# An antibody Fv against a DUF4760 domain-containing protein

One lysine stood out on the target, a DUF4760 domain-containing protein: it sat in a helix, surrounded by aspartates from the starting antibody's light chain. Every complex described here was modeled, and every binding outcome was predicted from those models, not measured.

Target sequence: MQRQRATIDLLLQENQDKELTNAMLIIAKLPKNASFLDYLDVSEEEQNEHKKATKNAIRTLLNRYEFIALGIKYGAFEERIYKELQYSNVMNVWINAKPLIMELRRRKNKNTYFQEFEQLADKWGKDPLKSHKNT

Starting Fv: VH: QVQLQESGAGLVKPSETLSLTCGVAGGSMSYYYWSWIRQPPGKGLEWIGEINSSGSTNYNPSLKSRVTISVDTSKSQFSLKLSSVTAADTAVYYCARAIQDFKPPSGFRYWGQGTLVTVSS VL: DIQMTQSPSILSASVGDRVTITCRASQSIISSVAWYQQKPGKAPTLVIYDGDDLASGVPSRFSGTESGTEFTLTISSLQPDDFATYYCQQSFLFLSTFGQGTKLEIK

Modelled complex:
Amino acid sequence: MQRQRATIDLLLQENQDKELTNAMLIIAKLPKNASFLDYLDVSEEEQNEHKKATKNAIRTLLNRYEFIALGIKYGAFEERIYKELQYSNVMNVWINAKPLIMELRRRKNKNTYFQEFEQLADKWGKDPLKSHKNT
Amino acid sequence: QVQLQESGAGLVKPSETLSLTCGVAGGSMSYYYWSWIRQPPGKGLEWIGEINSSGSTNYNPSLKSRVTISVDTSKSQFSLKLSSVTAADTAVYYCARAIQDFKPPSGFRYWGQGTLVTVSS
Amino acid sequence: DIQMTQSPSILSASVGDRVTITCRASQSIISSVAWYQQKPGKAPTLVIYDGDDLASGVPSRFSGTESGTEFTLTISSLQPDDFATYYCQQSFLFLSTFGQGTKLEIK
């Protein structure tokens, strides 16, 4: 199937993507009390490299999952395959990003910011990845 | 403050390869996409493509078969090669960098001054 | 893919006028729009990014709005320095597209 092949190729590309892999590592190392909101006002003039890298990591992940959600919506990617391999990553990023996204929407008066990511995450929240029990 | 400067030959023969380099001063190349944009005399702007510091590229589909963009972070430079040029490729060529924000690139804040490349026999 | 069509192509106005330049996307917008000012012989300069954010150093008489597939740049009280060519720009699925430009001329 072209869709299944496209999804497998995407997942292989993601495993080789240094920017994406580094973004996930940066997010994974954040302190438990850190919020993505803490990076909302990091400017281009910021001198702290960790703050710049973290803002860039968040941006990279948000844009990736918006793209994935769009591709799933329009049938370019096979949702079931992507979900089986990426459920935890997508849902963890969504849970942590939601406050930031809501504040971005409020400041811009735009409910469309990252709405495809939200719709996908809401759908997966209602239908979690099921255990493959011995049946 | 980031500064961009284009350099390269201003005259290229038809069918040859146009080659430009953009030098980046006053900031790191990390965390940004670096773009090439051109403007034929008296005409509008055309985005050519972009590259990030890890070498990932995106190209304008109308030019993709002829475009190569590369980066050398050790020299703080990125470059453009456009193969098989014709008179239609005569333009001012700009390098540019987008604003870093949570939404995908929403604007090019920093531009080079531009360099005219003429394709002529 | 996405076409960005600006209107008008040429706009004649006087100092002090309120002017509006429109850019229309050929399909539904997922990304935001940027606006640029360009004077003859110079590189473009960013005016508005992310639909309505004013770039650093740009006067507050400039503003941007978005509605559906339609994007506008408004100058509330035109100044002599504002006569230039204006371009809109969007990014969609890793591709950037510019409008064809609007020349703002003195009446």
């Amino acid at each position: 199937m072209q869709r299944q092949r496209a999804t497998i190729d995407l997942l292989l590309q993601e495993n080789q993507d240094k920017e994406l892999t580094n973004a996930m590592l940066i997010i994974a190392k954040l302190p438990k009390n850190a919020s993505f909101l803490d990076y909302l006002d990091v400017s281009e003039e910021e001198q702290n490299e960790h703050k710049k890298a973290t803002k860039n990591a968040i941006r990279t992940l948000l844009n990736r999952y918006e793209f994935i959600a769009l591709g799933i919506k329009y049938g370019a990617f096979e949702e079931r395959i992507y979900k089986e391999l990426q459920y935890s990553n997508v849902m963890n990023v969504w849970i942590n990003a939601k406050p930031l996204i809501m504040e971005l929407r409020r400041r811009k008066n735009k409910n469309t910011y990252f709405q495809e990511f939200e719709q996908l995450a809401d759908k997966w929240g209602k239908d979690p990845l099921k255990s493959h029990k011995n049946t | 403050q980031v500064q961009l400067q284009e350099s390269g030959a201003g005259l290229v023969k038809p069918s040859e390869t146009l080659s430009l380099t953009c030098g980046v001063a006053g900031g790191s190349m990390s965390y940004y996409y670096w773009s090439w944009i051109r403007q034929p005399p008296g005409k509008g702007l055309e985005w050519i493509g972009e590259i990030n510091s890890s070498g990932s590229t995106n190209y304008n589909p109308s030019l993709k078969s002829r475009v190569t963009i590369s980066v050398d972070t050790s020299k703080s430079q990125f470059s453009l090669k456009l193969s098989s040029v014709t008179a239609a490729d005569t333009a001012v060529y700009y390098c540019a960098r987008a604003i870093q924000d949570f939404k995908p690139p929403s604007g090019f804040r920093y531009w080079g001054q531009g360099t005219l490349v003429t394709v002529s026999s | 893919d996405i076409q960005m069509t600006q209107s008008p192509s040429i706009l004649s106005a006087s100092v002090g006028d309120r002017v509006t330049i429109t850019c229309r996307a050929s399909q539904s917008i997922i990304s935001s729009v940027a606006w640029y000012q360009q004077k003859p012989g110079k590189a473009p300069t960013l005016v508005i990014y992310d639909g309505d954010d004013l770039a650093s150093g740009v006067p507050s008489r400039f503003s941007g709005t978005e509605s559906g597939t339609e994007f506008t740049l408004t100058i509330s009280s035109l100044q002599p320095d504002d006569f230039a060519t204006y371009y809109c720009q969007q990014s969609f699925l890793f591709l950037s597209t510019f409008g064809q430009g609007t020349k703002l001329e003195i009446k």

Antibody residues carry H: or L: for the heavy or light chain, target residues have no prefix, and numbering runs sequentially along each chain. The lysine was Lys108. Elsewhere, H:Arg97 and H:Arg109 paired with Glu44, while H:Phe102 lay among Leu40, Ile58, Leu100 and Leu104. Each mutant was made from and compared with the working design, the best up to that point.

## H:Asn52Ile, H:Arg109Tyr and L:Leu93Asp

This mutant was a far poorer predicted binder and was dropped. H:Asn52 had hydrogen-bonded to Glu19, H:Arg109 had paired with Glu44, and L:Leu93 had rested against Phe67. No reliable pose emerged, although each change plausibly spoiled a polar or hydrophobic match.

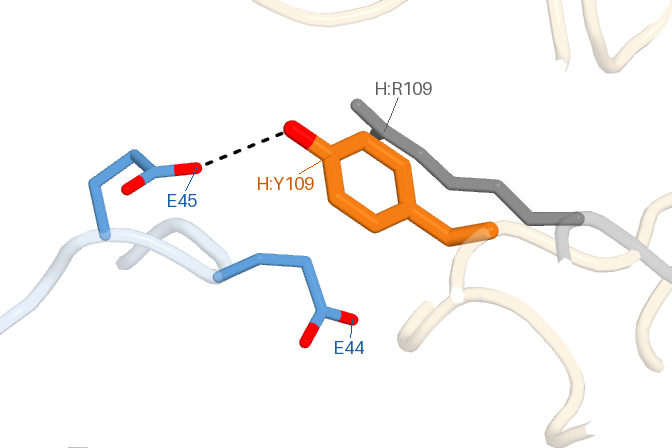
H:Arg109Tyr near Glu44 and Glu45, with the old side chain gray, the new one orange and target residues blue. These views use one predicted model apiece and draw its polar contacts as dashes; the text follows the consensus of the predictions, so the two can differ.

## H:Arg97His, H:Arg109Asn and L:Asp50Phe

Together these changes underperformed badly in silico. They removed the CDR-H3 arginines facing Glu44 and a CDR-L2 aspartate facing Lys108. Lost charge pairing was a possible cause, but the mutant could not be placed with confidence.

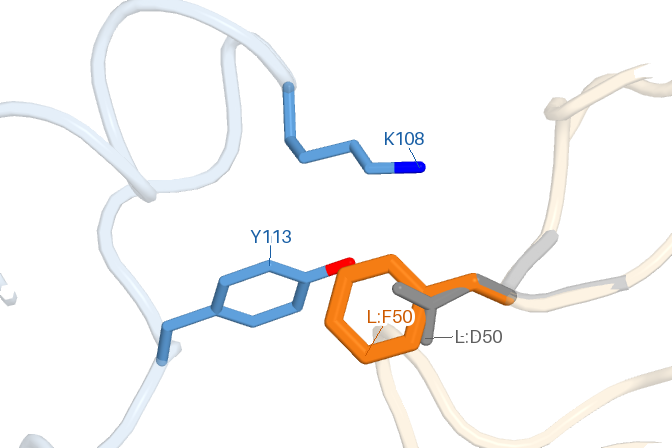
L:Asp50Phe beside Lys108 and Tyr113, laid onto the earlier design's pose.

## L:Asp50Leu

On its own, L:Asp50Leu gave a poorer predicted binder. The aspartate had formed a salt bridge with Lys108, and the leucine's contacts were uncertain. This spot seemed to prefer a polar side chain, though not necessarily because of that bridge.

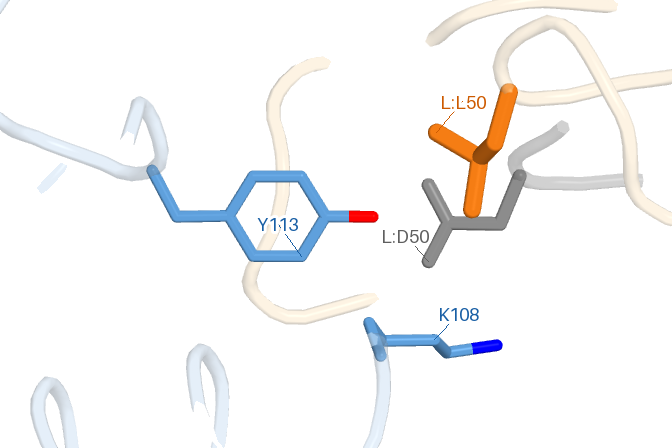
L:Asp50Leu beside Lys108 and Tyr113.

## H:Tyr31Gly, H:Gln100Asn and H:Pro104Phe

This combination performed about the same in silico and was not kept. In a shifted pose, H:Gly31 traded the tyrosine's contacts with Glu49, Ala53 and Asn56 for a backbone hydrogen bond to Glu19. H:Asn100 bonded to Glu44 and H:Phe104 reached Phe67, while L:Asp50 and L:Glu66 lost their salt bridges. Gains and losses may have cancelled.

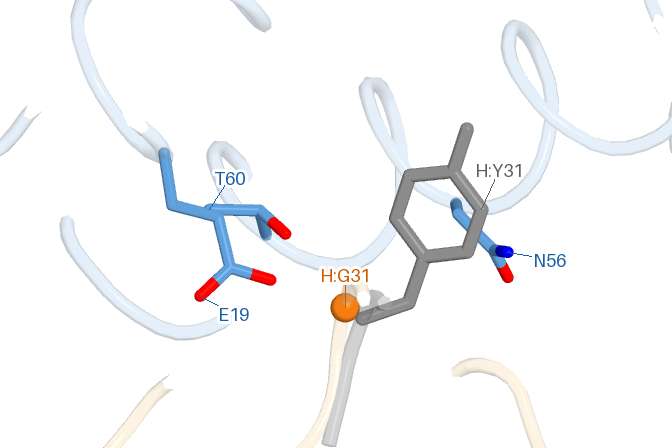
H:Tyr31Gly near Glu19, Asn56 and Thr60, with the old binder laid onto the new pose.

## H:Arg97Lys, H:Phe102Arg and L:Asp53Tyr

A far poorer predicted binder resulted, with no trustworthy pose. H:Phe102 had filled a largely hydrophobic pocket, where arginine's charge would probably be costly to bury. The other changes altered salt-bridge partners of Glu44 and Lys108, so the blame could not be assigned.

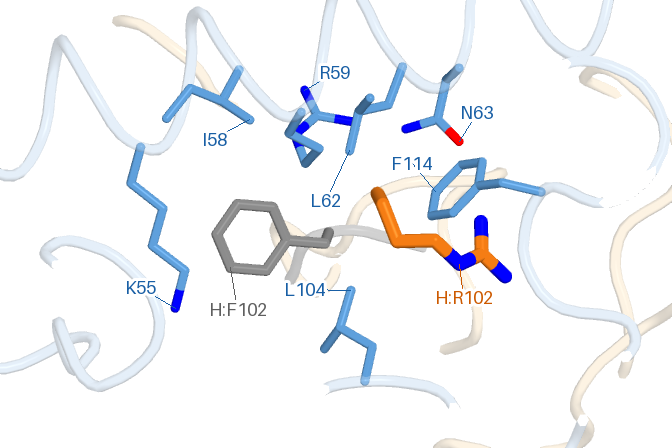
H:Phe102Arg among Ile58, Arg59, Leu62 and Leu104, laid onto the earlier design's pose.

## H:Lys103Leu

H:Lys103Leu left predicted binding essentially unchanged, and the starting Fv remained the working design. Leucine lay against Tyr113 and Phe114 as lysine had, suggesting that these rings used this CDR-H3 side chain's hydrocarbon surface more than its charge.

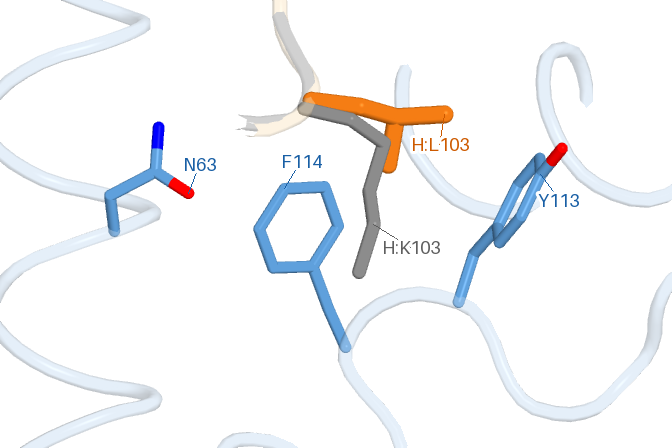
H:Lys103Leu beside Asn63, Tyr113 and Phe114.

## H:Tyr31Phe, L:Ser31Gln and L:Asp53Gln

This mutant outperformed the starting Fv in silico and became the working design. The pose shifted: whereas H:Tyr31 had hydrogen-bonded to Glu49, H:Phe31 nestled against Ala23, Ile26 and Ala57, its backbone bonding to Glu19 and Arg59. That nonpolar patch plausibly suited a CDR-H1 ring without a hydroxyl. However, L:Gln31 also gained contact with Leu70, and L:Gln53 replaced a salt bridge to Lys108 with a hydrogen bond, so no single change earned the credit.

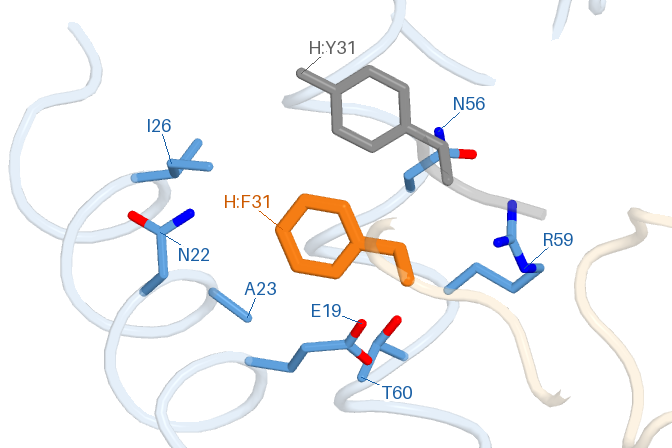
H:Tyr31Phe among Glu19, Ala23, Ile26, Asn56 and Arg59.

## H:Tyr32His, H:Gln100Asn and H:Lys103Phe

These changes made a better predicted binder, and all were carried forward. H:Asn100 stayed against Glu44 and hydrogen-bonded to Arg59, whereas the longer glutamine had bonded to Asn56. H:Phe103 kept the contact with Tyr113, and H:His32, like the tyrosine, only grazed the target. These modest differences did not clearly explain the gain.

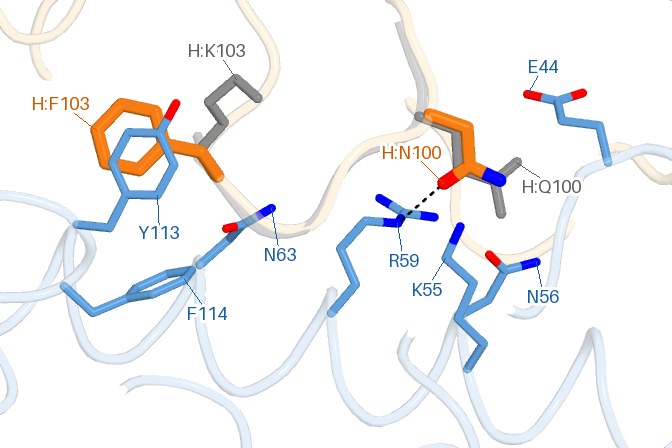
H:Gln100Asn and H:Lys103Phe with Glu44, Asn56, Arg59, Tyr113 and Phe114.

## H:Phe31Asp, H:Asn52Asp and H:Ser53Tyr

In silico, this mutant fell far below the working design and had no dependable pose. The replaced residues had all touched Glu19, and H:Asn52 had also bonded to Asp17. New carboxylates may have been repelled there, compounding the loss of the ring against Ala23 and Ile26.

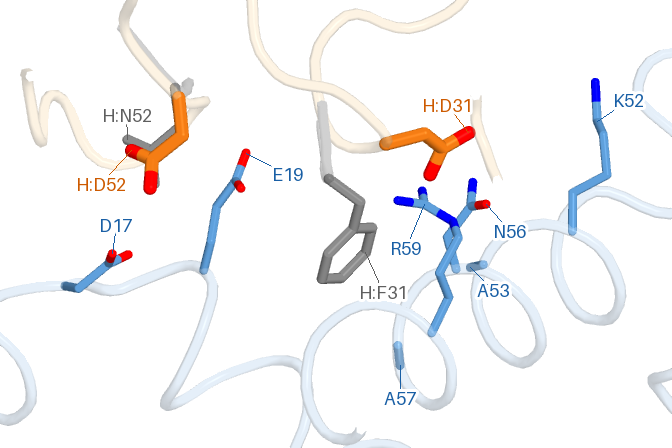
H:Phe31Asp and H:Asn52Asp near Asp17, Glu19 and Asn56, laid onto the earlier design's pose.

## L:Gln53Asp

The reversion L:Gln53Asp was a comparable predicted binder and was not adopted. Aspartate restored the salt bridge to Lys108, which glutamine had only brushed in the working design, but L:Glu66 lost its bridge to Lys110. A charge at L:53 apparently offered no net advantage.

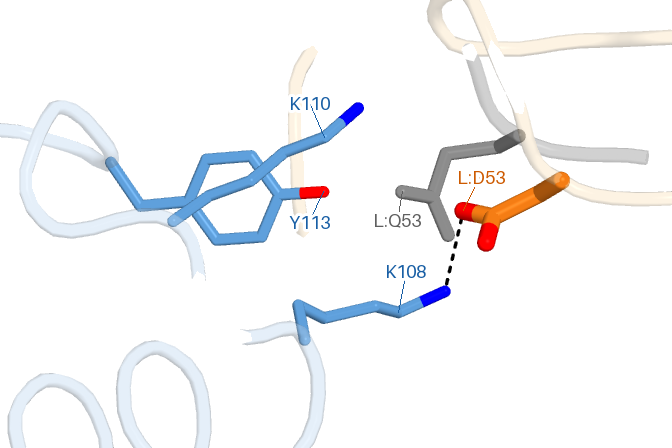
L:Gln53Asp beside Lys108, Lys110 and Tyr113.

## H:Ser54Asp, H:Tyr110Gly and L:Phe92Tyr

This set underperformed in silico by a wide margin. H:Ser54 in CDR-H2 had hydrogen-bonded to Asp17, whereas aspartate put a like charge near Glu19. The pose moved, H:Phe31 left Ala23 and Ile26, and the other changed positions lost their faint contacts. Repulsion was a reasonable explanation, though it was not tested alone.

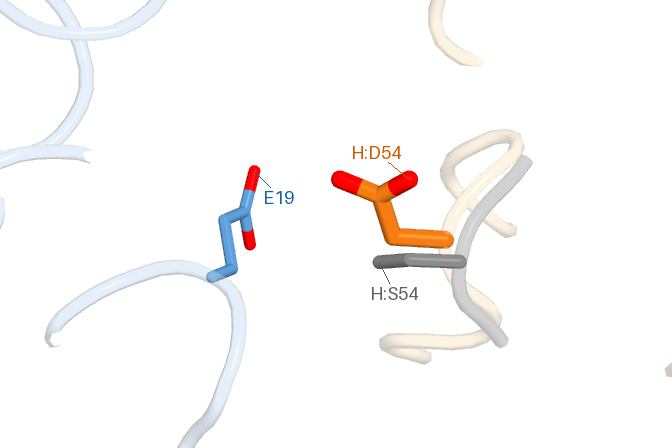
H:Ser54Asp near Glu19, with the old binder laid onto the new pose.

## H:Pro104Thr

H:Pro104Thr produced a better predicted binder, which became the working design. Proline had pressed against Asn63 and Phe114, yet threonine merely skimmed Asn63. The new contacts lay elsewhere, as L:Tyr49 hydrogen-bonded to Lys108 and L:Gln53 to that lysine's backbone. Removing proline's constraint on CDR-H3 may have let the neighboring light chain settle.

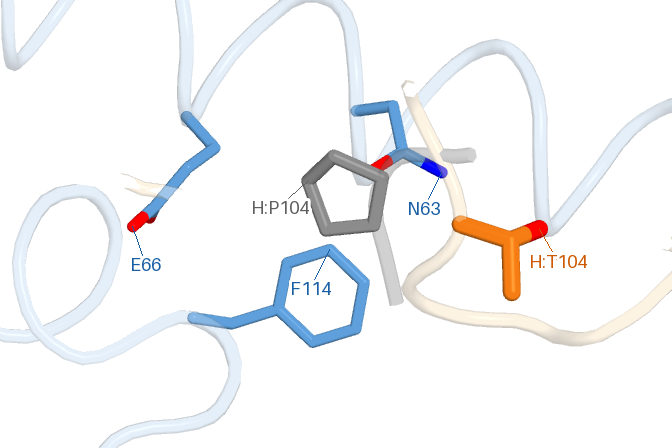
H:Pro104Thr beside Asn63, Glu66 and Phe114.

## H:Phe31Gly, H:Ser56Arg and H:Asp101Thr

The mutant with these changes was a much poorer predicted binder. In an altered pose, H:Gly31 kept none of the phenylalanine's contacts. H:Arg56 paired with Asp17 but approached the like-charged Arg64, and H:Thr101 exchanged a salt bridge to Lys108 for a backbone bond to Arg59. Glycine had been tolerated earlier in place of tyrosine, so any cost at H:31 probably depended on the surrounding design.

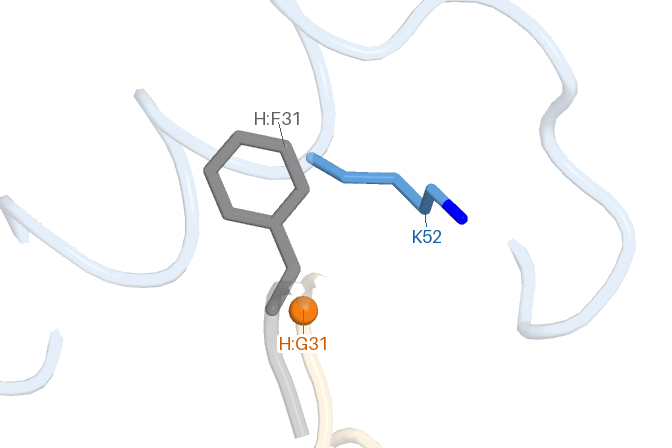
H:Phe31Gly near Lys52, with the old binder laid onto the new pose.

## H:Phe31His, L:Phe92Tyr and L:Leu93Met

These changes underperformed in silico and were discarded. H:His31 sat against Lys52, Ala53 and Asn56, away from Ala23 and Ile26, and the shifted CDR-H2 lost hydrogen bonds to Asp17 and Glu19. L:Tyr92 kept Leu70 but not Tyr74, while L:Met93 touched Glu66 as well as Phe67. Histidine may have been too polar for the phenylalanine's patch.

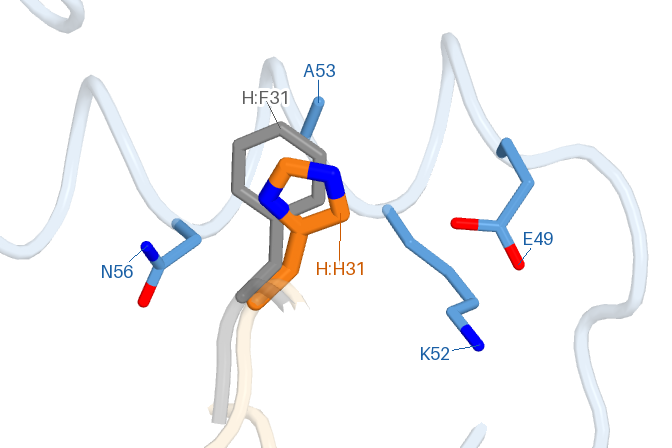
H:Phe31His near Glu49, Lys52, Ala53 and Asn56, with the old binder laid onto the new pose.

## H:Asn52Thr, H:Phe103Leu and L:Leu93Tyr

Predicted binding was poorer with this combination. H:Thr52 bonded to Glu19 instead of Asp17, H:Leu103 preserved the contacts with Tyr113 and Phe114, and L:Tyr93 reached beyond Phe67 to Asn63 and Arg64. Meanwhile the pose shifted and H:Phe31 lost Glu19 and Ala23, which perhaps outweighed the added CDR-L3 contacts.

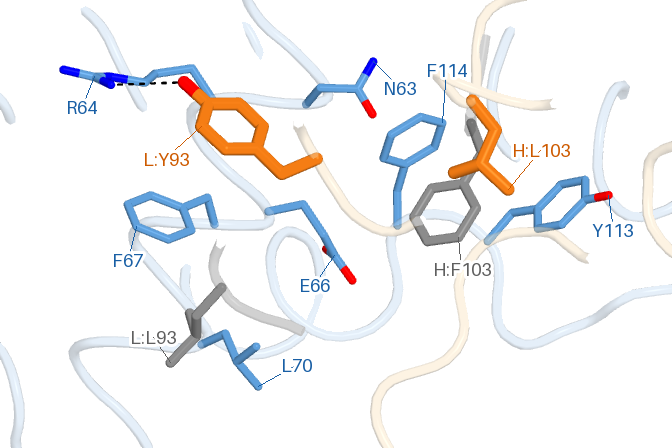
H:Phe103Leu and L:Leu93Tyr with Asn63, Arg64, Phe67, Tyr113 and Phe114.

## L:Gln31His, L:Gln53Glu and L:Leu93Thr

This light-chain mutant underperformed the working design in silico. L:His31 left Leu70 for Lys110, Thr112 and Tyr113, and L:Glu53 formed a salt bridge with Lys108. L:Thr93 lost Phe67, L:Ile29 lost Tyr74, and H:Phe102 lost Leu104. The new polar contacts apparently did not repay the lost hydrophobic packing.

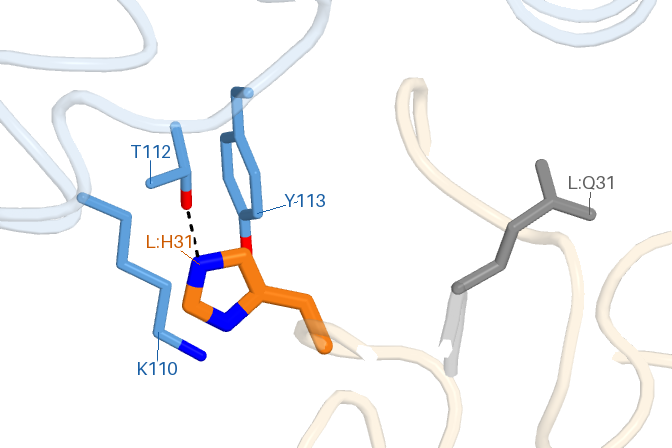
L:Gln31His near Lys110, Thr112 and Tyr113, with the old binder laid onto the new pose.

## H:Phe102Pro

H:Phe102Pro alone made a poorer predicted binder and was not kept. Proline touched only Leu104 and Tyr113, giving up most of the pocket and the backbone bond to Asn63. H:Phe103 moved toward Leu40, Lys55 and Arg59 but abandoned Tyr113, so the neighboring ring seemed to compensate only in part.

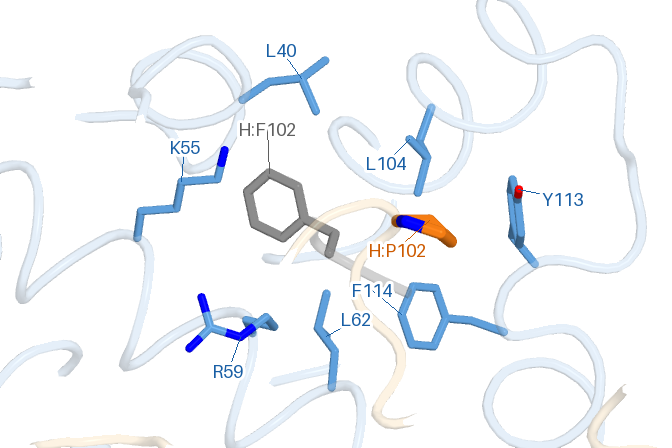
H:Phe102Pro among Leu40, Lys55, Arg59, Leu104 and Tyr113.

## The final design and what the predictions favored

The best design overall came from the H:Pro104Thr mutant, which also carried H:Tyr31Phe, H:Tyr32His, H:Gln100Asn, H:Lys103Phe, L:Ser31Gln and L:Asp53Gln. It was a far better predicted binder than the starting Fv, with a confidently modeled interface.

Final Fv: VH: QVQLQESGAGLVKPSETLSLTCGVAGGSMSFHYWSWIRQPPGKGLEWIGEINSSGSTNYNPSLKSRVTISVDTSKSQFSLKLSSVTAADTAVYYCARAINDFFTPSGFRYWGQGTLVTVSS VL: DIQMTQSPSILSASVGDRVTITCRASQSIIQSVAWYQQKPGKAPTLVIYDGDQLASGVPSRFSGTESGTEFTLTISSLQPDDFATYYCQQSFLFLSTFGQGTKLEIK

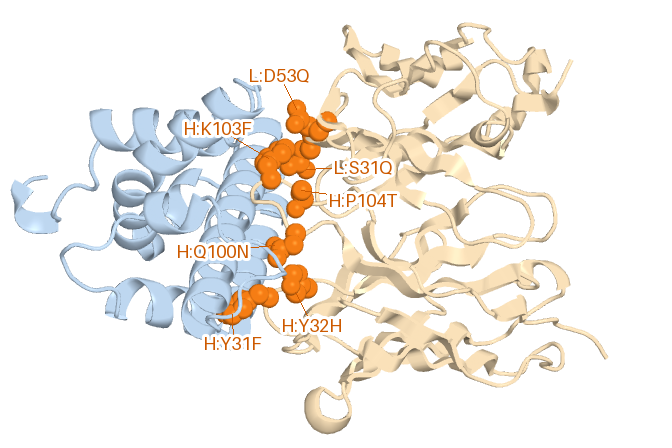
The final complex, with the target pale blue, the binder pale orange and side chains that differ from the start as orange spheres.

The predictions favored phenylalanine at H:102, in the pocket of Leu40, Ile58, Leu100 and Leu104, and at H:31, against Ala23, Ile26 and Ala57, although only H:102 was tested alone. H:103 was more permissive, with several side chains offering hydrocarbon surface to Tyr113 and Phe114, and threonine was preferred to proline at H:104. Hydrophobic residues at L:92 to L:94 covered Phe67, Leu70 and Tyr74.

Around these, the favored design kept small, neutral hydrogen-bonding residues at H:52 to H:54 for Asp17 and Glu19, with H:Arg97 and H:Asn100 facing Glu44. Acidic or polar residues, including H:Asp101 and L:Asp50, met Lys108 and Lys110, while L:53 accepted either glutamine or aspartate.

The predictions argued against a hydrophobic residue at L:50 and against losing the ring at H:102. Less directly, the combined changes warned against acids near Asp17 and Glu19, removal of the arginines facing Glu44, and new contacts that came at the price of pulling H:Phe31 off its patch.